# Minibinder mutations against a halobacterial ASCH domain-containing protein

The target was an ASCH domain-containing protein from Halobacteria.

Target sequence: MTTAEPRSTVERIETLVVDPEDVIDAFKRDRDAGDDERGVLRVSSPFEARMTAIPSVAMTGADRSDADPTTVDLGPAAFVDVRGEYDPEHTLIPAPSRAESRSIARSDRGEEVDEATIAEYHETAVEAWEECVRTSLVDEVPLADPETEAVAWVDVRYGGGD

Starting binder: PTEEERQRVLPYFKVLAHWLYNRAQKLVEEAGGISDEELAVLRQIEAIKEESDTGTQTVAEARALMQKVFELYKRFARLNQRRRRQ

Predicted complex (target, then binder):
Amino acid sequence: MTTAEPRSTVERIETLVVDPEDVIDAFKRDRDAGDDERGVLRVSSPFEARMTAIPSVAMTGADRSDADPTTVDLGPAAFVDVRGEYDPEHTLIPAPSRAESRSIARSDRGEEVDEATIAEYHETAVEAWEECVRTSLVDEVPLADPETEAVAWVDVRYGGGD
Amino acid sequence: PTEEERQRVLPYFKVLAHWLYNRAQKLVEEAGGISDEELAVLRQIEAIKEESDTGTQTVAEARALMQKVFELYKRFARLNQRRRRQ
Repeated sequence: MTTAEPRSTVERIETLVVDPEDVIDAFKRDRDAGDDERGVLRVSSPFEARMTAIPSVAMTGADRSDADPTTVDLGPAAFVDVRGEYDPEHTLIPAPSRAESRSIARSDRGEEVDEATIAEYHETAVEAWEECVRTSLVDEVPLADPETEAVAWVDVRYGGGD
Repeated sequence: PTEEERQRVLPYFKVLAHWLYNRAQKLVEEAGGISDEELAVLRQIEAIKEESDTGTQTVAEARALMQKVFELYKRFARLNQRRRRQ
């Protein structure tokens, strides 16, 4: 006599463990990736009360989640309180570009600023942005079950691996 | 606590304040205008950017202003997004 094992659902998850540096790295991958790839944090079945989100790469487009109904992907914007209100995969504070850093350097030092100085401003702007991300991390996220579309709000705990 | 820490933190504060102000200005340009509520927040961001240019803060003052300007930017960006969404 055999019964089918019930499918675990995202509702079983109570705590999601996330490394803040994985969120930052996922944002940076989005800047470097082509139009069809994104950095994500992934949670894979079987779903348990405590899950660690694993940094991964997902294909953009309609079939990303549909190709593997055993995983849930979260874009890095889901973990920050500056995400777009109407598009949770969008952040209102993206990482600074080199062009933005050039503009800041020229405003501060004048038009004759050299590339080495612009690089220093860029490194500083990126560090400032990283700190903005680290200080804006949310303490819960919504997970949508890939089969039922039910949404569970899950607590997030931030820590790096030991 | 030292002059070395001050020499590191104050340029960081200036870069952050200028970056967030420039980003807010870009949102205004993209939206094609600004509401009264957005303008009130933007002027506070601008004041902190101008404060950063003076270089007269203690480390503690600069850190507090960095936190404040980031909170102001978050409020501005949400207001801007809601108005553009309509």

All structures and binding effects described here came from computation rather than measurement.

## The contact faces of helices 1 and 3

The first mutant was K14A+L20I, in binder helix 1. Lys14 formed a salt bridge with target Asp108, while Leu20 only grazed target Ile93. Computed binding went down sharply, and no reliable pose emerged. Losing the charge pair was a plausible cause, although neither mutation was tested alone.

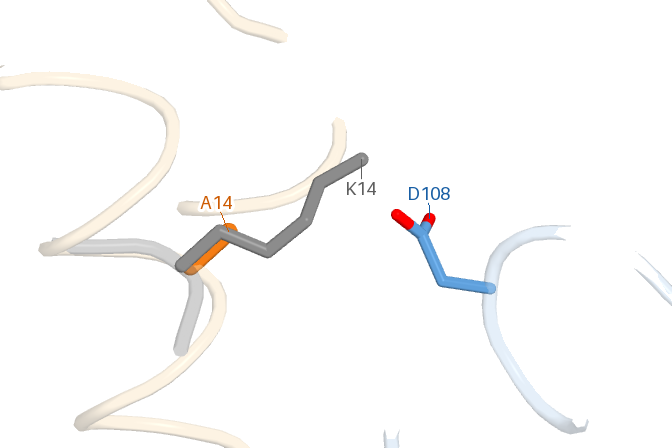
K14A overlaid on the parent's pose near target Asp108, with the old side chain gray, the new one orange and target residues blue. Only one of the repeated predictions is pictured each time, with dashes for its possible hydrogen bonds; the text goes by what most predictions agree on, which may be fewer bonds.

K74Y, in helix 3, replaced a lysine that paired with target Asp81 and lay against Val82. Predicted affinity decreased greatly. The complex could not be modelled with confidence, but a rigid ring may have been too bulky for this spot.

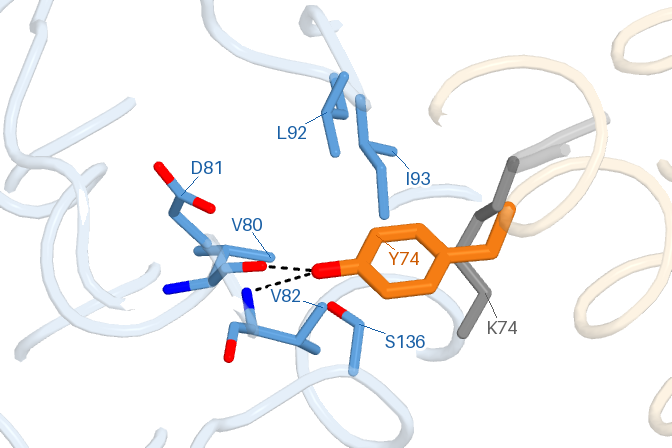
K74Y among target Val80, Asp81, Val82, Leu92 and Ile93.

K14R kept a positive charge where lysine had met target Asp108. The modelled interaction got weaker, with no dependable pose. Charge alone apparently was not enough, perhaps because arginine's broader tip needs a different geometry.

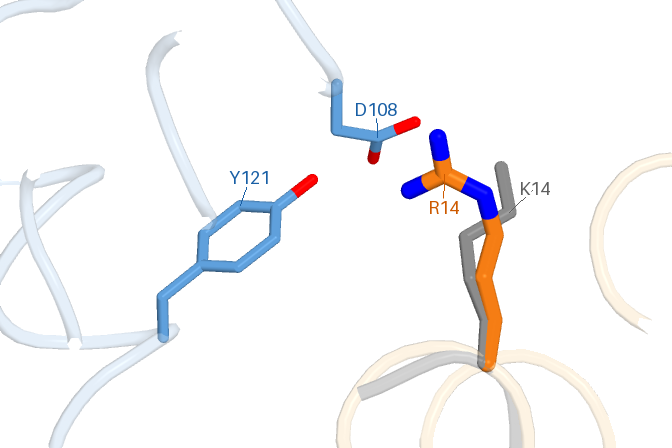
K14R superimposed on the parent's pose beside target Asp108 and Tyr121.

F70A removed a helix 3 ring that nestled among target Val82, Ile93, Cys132 and Ser136. Computed binding went far down, and the binder's placement became uncertain. Alanine probably left this largely nonpolar pocket unfilled.

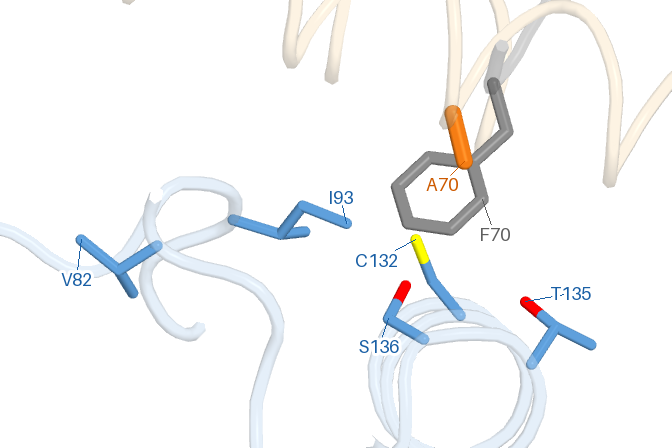
F70A with target Val82, Ile93, Cys132, Thr135 and Ser136.

## Helix 3 and the target's long loop

In Y73H+R82Q, the original tyrosine touched target Ile93 and hydrogen-bonded to the Leu92 backbone, and the arginine paired with target Glu85. Predicted affinity decreased. No trustworthy pose showed whether histidine's shorter reach or the missing charge mattered more.

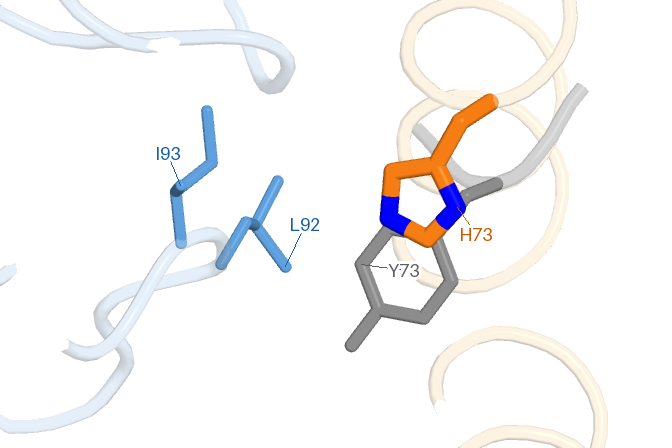
Y73H next to target Leu92 and Ile93.

Q81E+R82P changed that arginine along with Gln81, which rested on target Gly84 and Tyr86 and bonded to the Glu85 backbone. The modelled interaction weakened. Glu81 sat near the like-charged target Asp87, Pro82 made no lasting contact, and binder Tyr73 lost its hold, although binder Arg84 reached target His90. Repulsion and a proline-distorted helix could both have contributed.

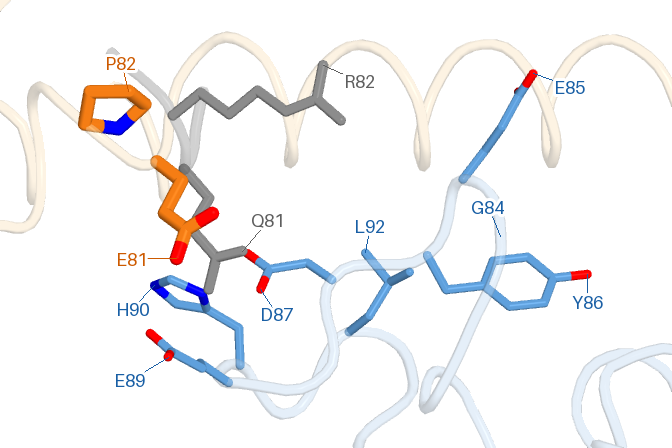
Q81E+R82P along target Gly84, Glu85, Tyr86, Asp87 and His90.

F70A+Q81E combined removal of the ring beside target Ile93 and Cys132 with an acid in place of the glutamine on target Tyr86. Computed binding went down steeply, leaving no credible pose. F70A had done as much alone, so this revealed little about Glu81.

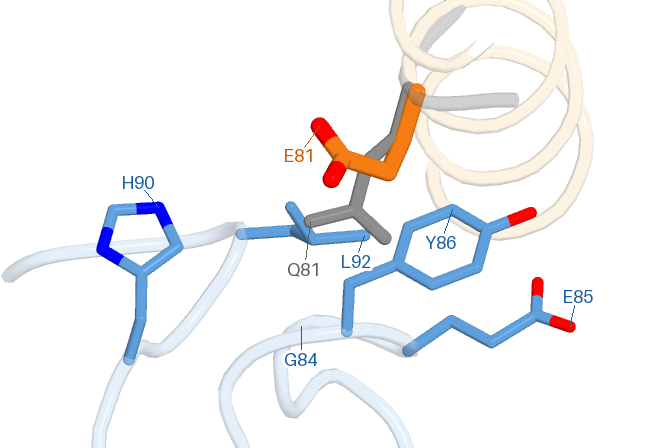
Q81E laid onto the parent's pose near target Gly84, Glu85 and Tyr86.

K74H+R82H altered the binder's salt-bridge partners for target Asp81 and Glu85. A large decrease in predicted affinity followed, and the pose was unresolved. Histidine is mostly uncharged at neutral pH, and at position 74 its ring may also have fitted poorly, as suspected for tyrosine.

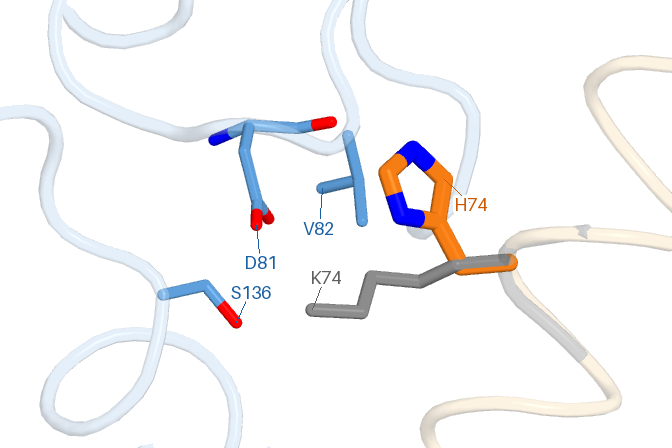
K74H overlaid on the parent's pose with target Asp81, Val82 and Ser136.

R23E+R78E reversed two charges. Arg23, in helix 1, paired with target Glu100 and both touched Pro94 and bonded to its backbone; Arg78 bonded to the target's Asp81 backbone. The modelled interaction got much weaker. No firm pose was found, but the acidic target surface would be expected to repel added glutamates.

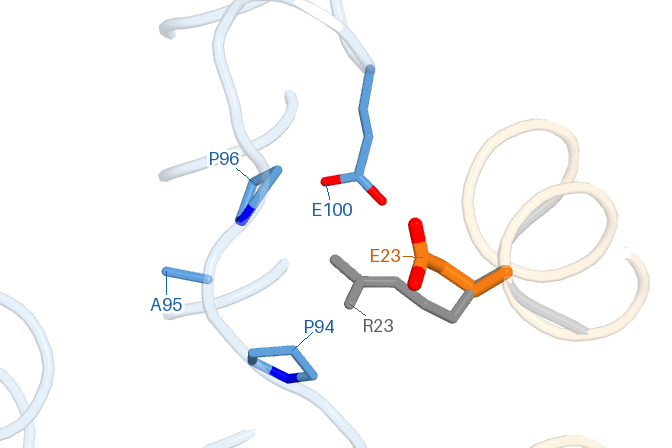
R23E placed on the parent's pose by target Pro94, Ala95, Pro96 and Glu100.

R78S+R84L replaced the same Arg78, with its bond to the target's Asp81 backbone, and Arg84, which had no persistent target contact. Computed binding went up greatly, and this mutant became the parent. Ser78 hydrogen-bonded to target Glu85, while Leu84 stayed uninvolved. Elsewhere, binder Trp19 settled against target Glu100 and binder Arg63 paired with target Glu131, though binder Tyr73 lost its backbone bond and contacts with target Tyr86 disappeared. A smaller residue at 78 may have let the helix reseat, but the two mutations were never separated.

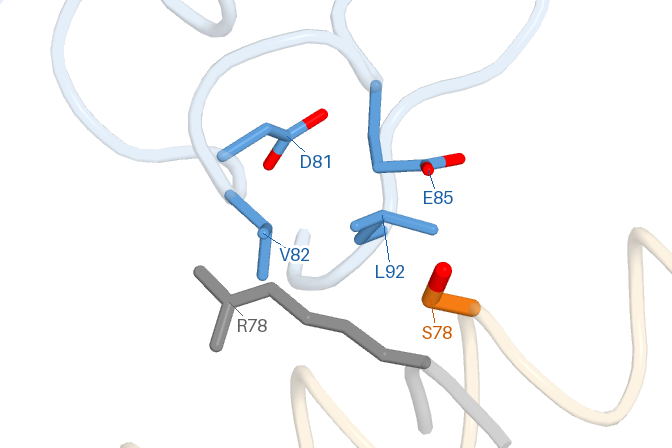
R78S with target Asp81, Val82, Glu85 and Leu92.

## Helix 1 against the target helices

L16I+R23L changed Leu16, which lay on target Ala128 and Cys132, and Arg23, which held target Glu100 and the Pro94 and Ala95 backbone. Predicted affinity decreased markedly. The pose shifted, with Ile16 retaining only Ala128 and Leu23 only Pro94, and binder Trp19 left target Glu100. Leucine cannot supply arginine's polar bonds, a likely cost, though isoleucine's different branching may have added to it.

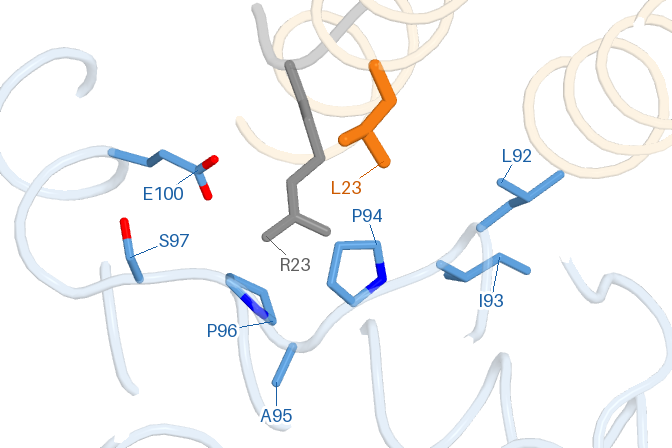
R23L beside target Ile93, Pro94, Ala95, Pro96 and Glu100.

Y12N shortened a side chain that covered target Thr124, Glu127 and Ala128 and hydrogen-bonded to Glu127. The modelled interaction got stronger, and the mutation was carried into the new parent. Asn12 still touched Glu127 and Ala128, and binder Arg8 gained a salt bridge with Glu127, although binder Arg23 lost its backbone bonds. Removing the ring may have given Arg8 access to the acid.

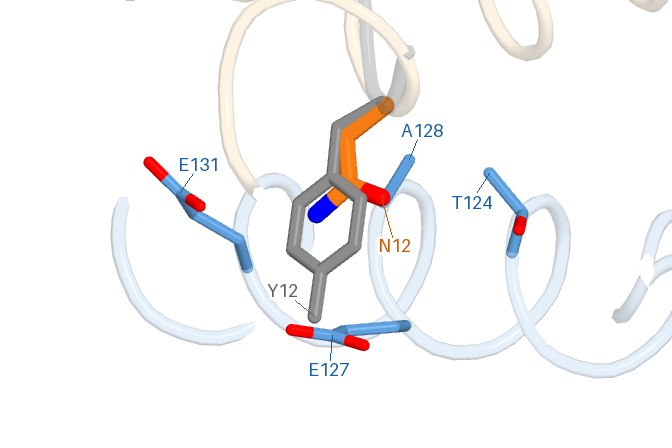
Y12N against target Thr124, Glu127, Ala128 and Glu131.

## The middle and end of helix 3

K74G removed a lysine that by now bonded to the target's Val80 backbone and leaned on Val80 and Ile93. Computed binding was essentially unchanged, and the parent was kept. Glycine only brushed the target, while binder Phe70 and Glu71 picked up target Val82. Lysine was thus dispensable in this parent, suggesting that bulk had been tyrosine's problem earlier.

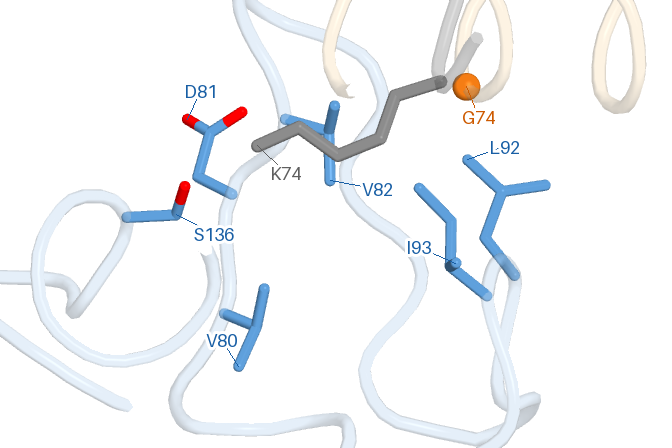
K74G among target Val80, Asp81, Val82, Leu92 and Ile93.

R85Y exchanged an arginine near the binder's C-terminus that paired with target Asp87. Predicted affinity held steady, so the mutation was not retained. Tyr85 scarcely reached target His90, and binder Gln81 lost its bond to that histidine. These peripheral contacts probably contributed little.

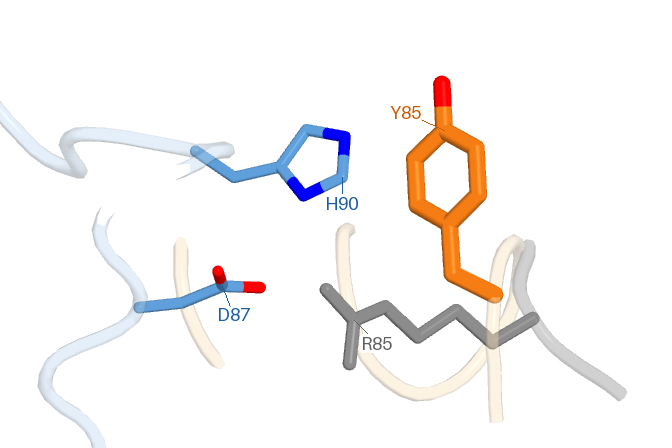
R85Y near target Asp87 and His90.

## The central patch and its rim

K14F+F70K swapped residue types between the lysine paired with target Asp108 and the phenylalanine enclosed by target Val80, Ile93, Cys132 and Ser136. The modelled interaction became far weaker. Phe14 merely rested on Asp108; Lys70 bonded to target Thr135 and Ser136 and kept Cys132, but gave up Val80 and Ile93. The new hydrogen bonds apparently could not offset a lost salt bridge and lost nonpolar burial.

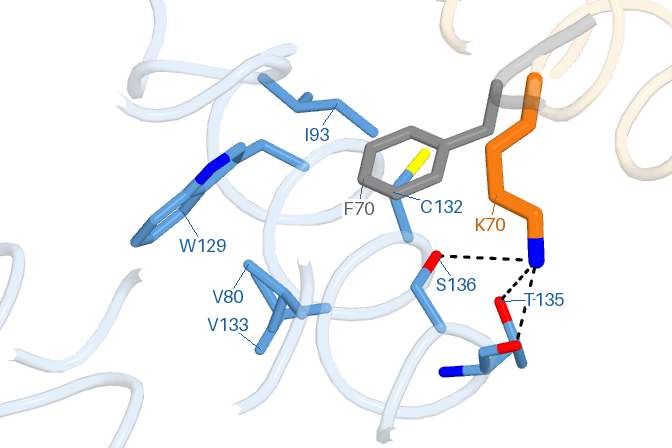
F70K with target Val80, Ile93, Cys132, Thr135 and Ser136.

N12Y+M66H restored tyrosine where Asn12 touched target Glu127 and Ala128, and replaced a helix 3 methionine lying on target Ala128 and Cys132. Computed binding went down heavily. Tyr12 spread onto target Glu131, His66 barely met the target, and binder Arg63 and Gln67 lost their links to target Glu131 and Thr135. Tyrosine was already the less favored residue at 12, and polar histidine probably covered the patch less well than flexible methionine.

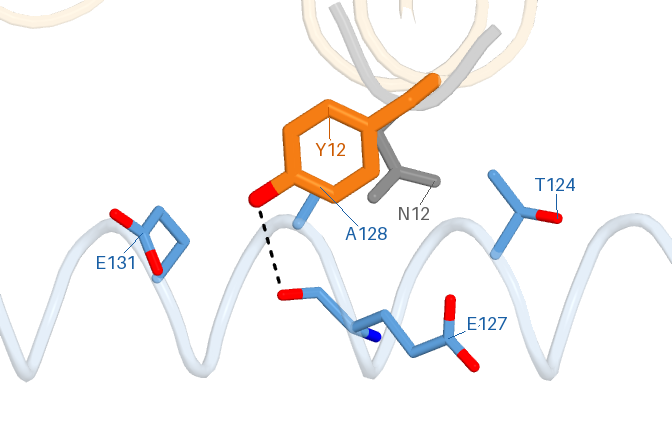
N12Y beside target Thr124, Glu127, Ala128 and Glu131.

In W19Y+S78A, the helix 1 tryptophan had spanned target Ile93, Pro96, Ile104 and Trp129 and bonded to Glu100, and the serine had bonded to target Glu85. Predicted affinity stayed about level, and the parent remained. Tyr19 gave up Ile93 and Trp129 but reached target Tyr121 and Ala125 and bonded to Glu100 and Ser101. Ala78 lay against target Glu85 and Leu92, and binder His18 engaged target Asp108 as Lys14 let go. New contacts seemingly balanced the lost ones.

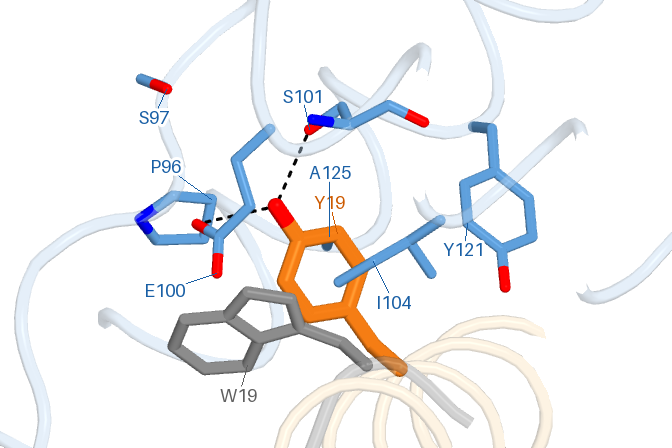
W19Y among target Pro96, Glu100, Ser101, Ile104, Tyr121 and Ala125.

M66V+F70D changed the neighboring residues that together covered target Val80, Ile93, Ala128, Cys132 and Ser136. The modelled interaction got drastically weaker, with no convincing pose. Burying aspartate in a nonpolar pocket was probably costly, and the shorter valine may have left a gap.

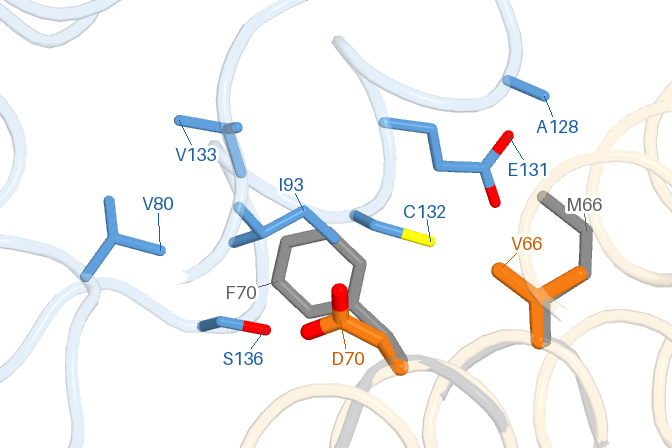
M66V+F70D overlaid on the parent's pose near target Val80, Ile93, Ala128, Cys132 and Ser136.

## What the target favors

The best design carried Y12N+R78S+R84L. Its predicted affinity was far above that of the starting binder, and its interface was modelled with confidence.

Final binder: PTEEERQRVLPNFKVLAHWLYNRAQKLVEEAGGISDEELAVLRQIEAIKEESDTGTQTVAEARALMQKVFELYKRFASLNQRRLRQ

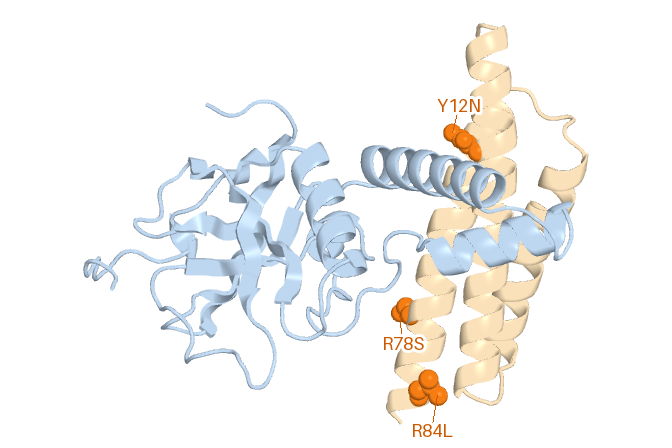
The whole final complex, with the target pale blue, the binder pale orange and the side chains that differ from the start as orange spheres.

The predictions favored a nonpolar center, with binder Phe70 filling the pocket at target Val80, Ile93 and Cys132; every mutant that replaced it lost much computed binding. Binder Met66 and Leu16 covered target Ala128, binder Val15 and Tyr73 extended the packing, and position 19 suited an aromatic residue able to hydrogen-bond to target Glu100.

Around the center, the models favored positive side chains facing target acids: Lys14 at Asp108, Arg23 at Glu100, Arg8 at Glu127 and Arg63 at Glu131. Only Lys14 was mutated alone among these, and even arginine fell short there. Asparagine was preferred to tyrosine at binder position 12, and small residues appeared suitable at 78, while 74 tolerated glycine and 85 tyrosine. The predictions argued against rings at 74, small or charged residues at 70, proline in helix 3, and new acids facing this already acidic surface, though the last two were seen only in combined mutations.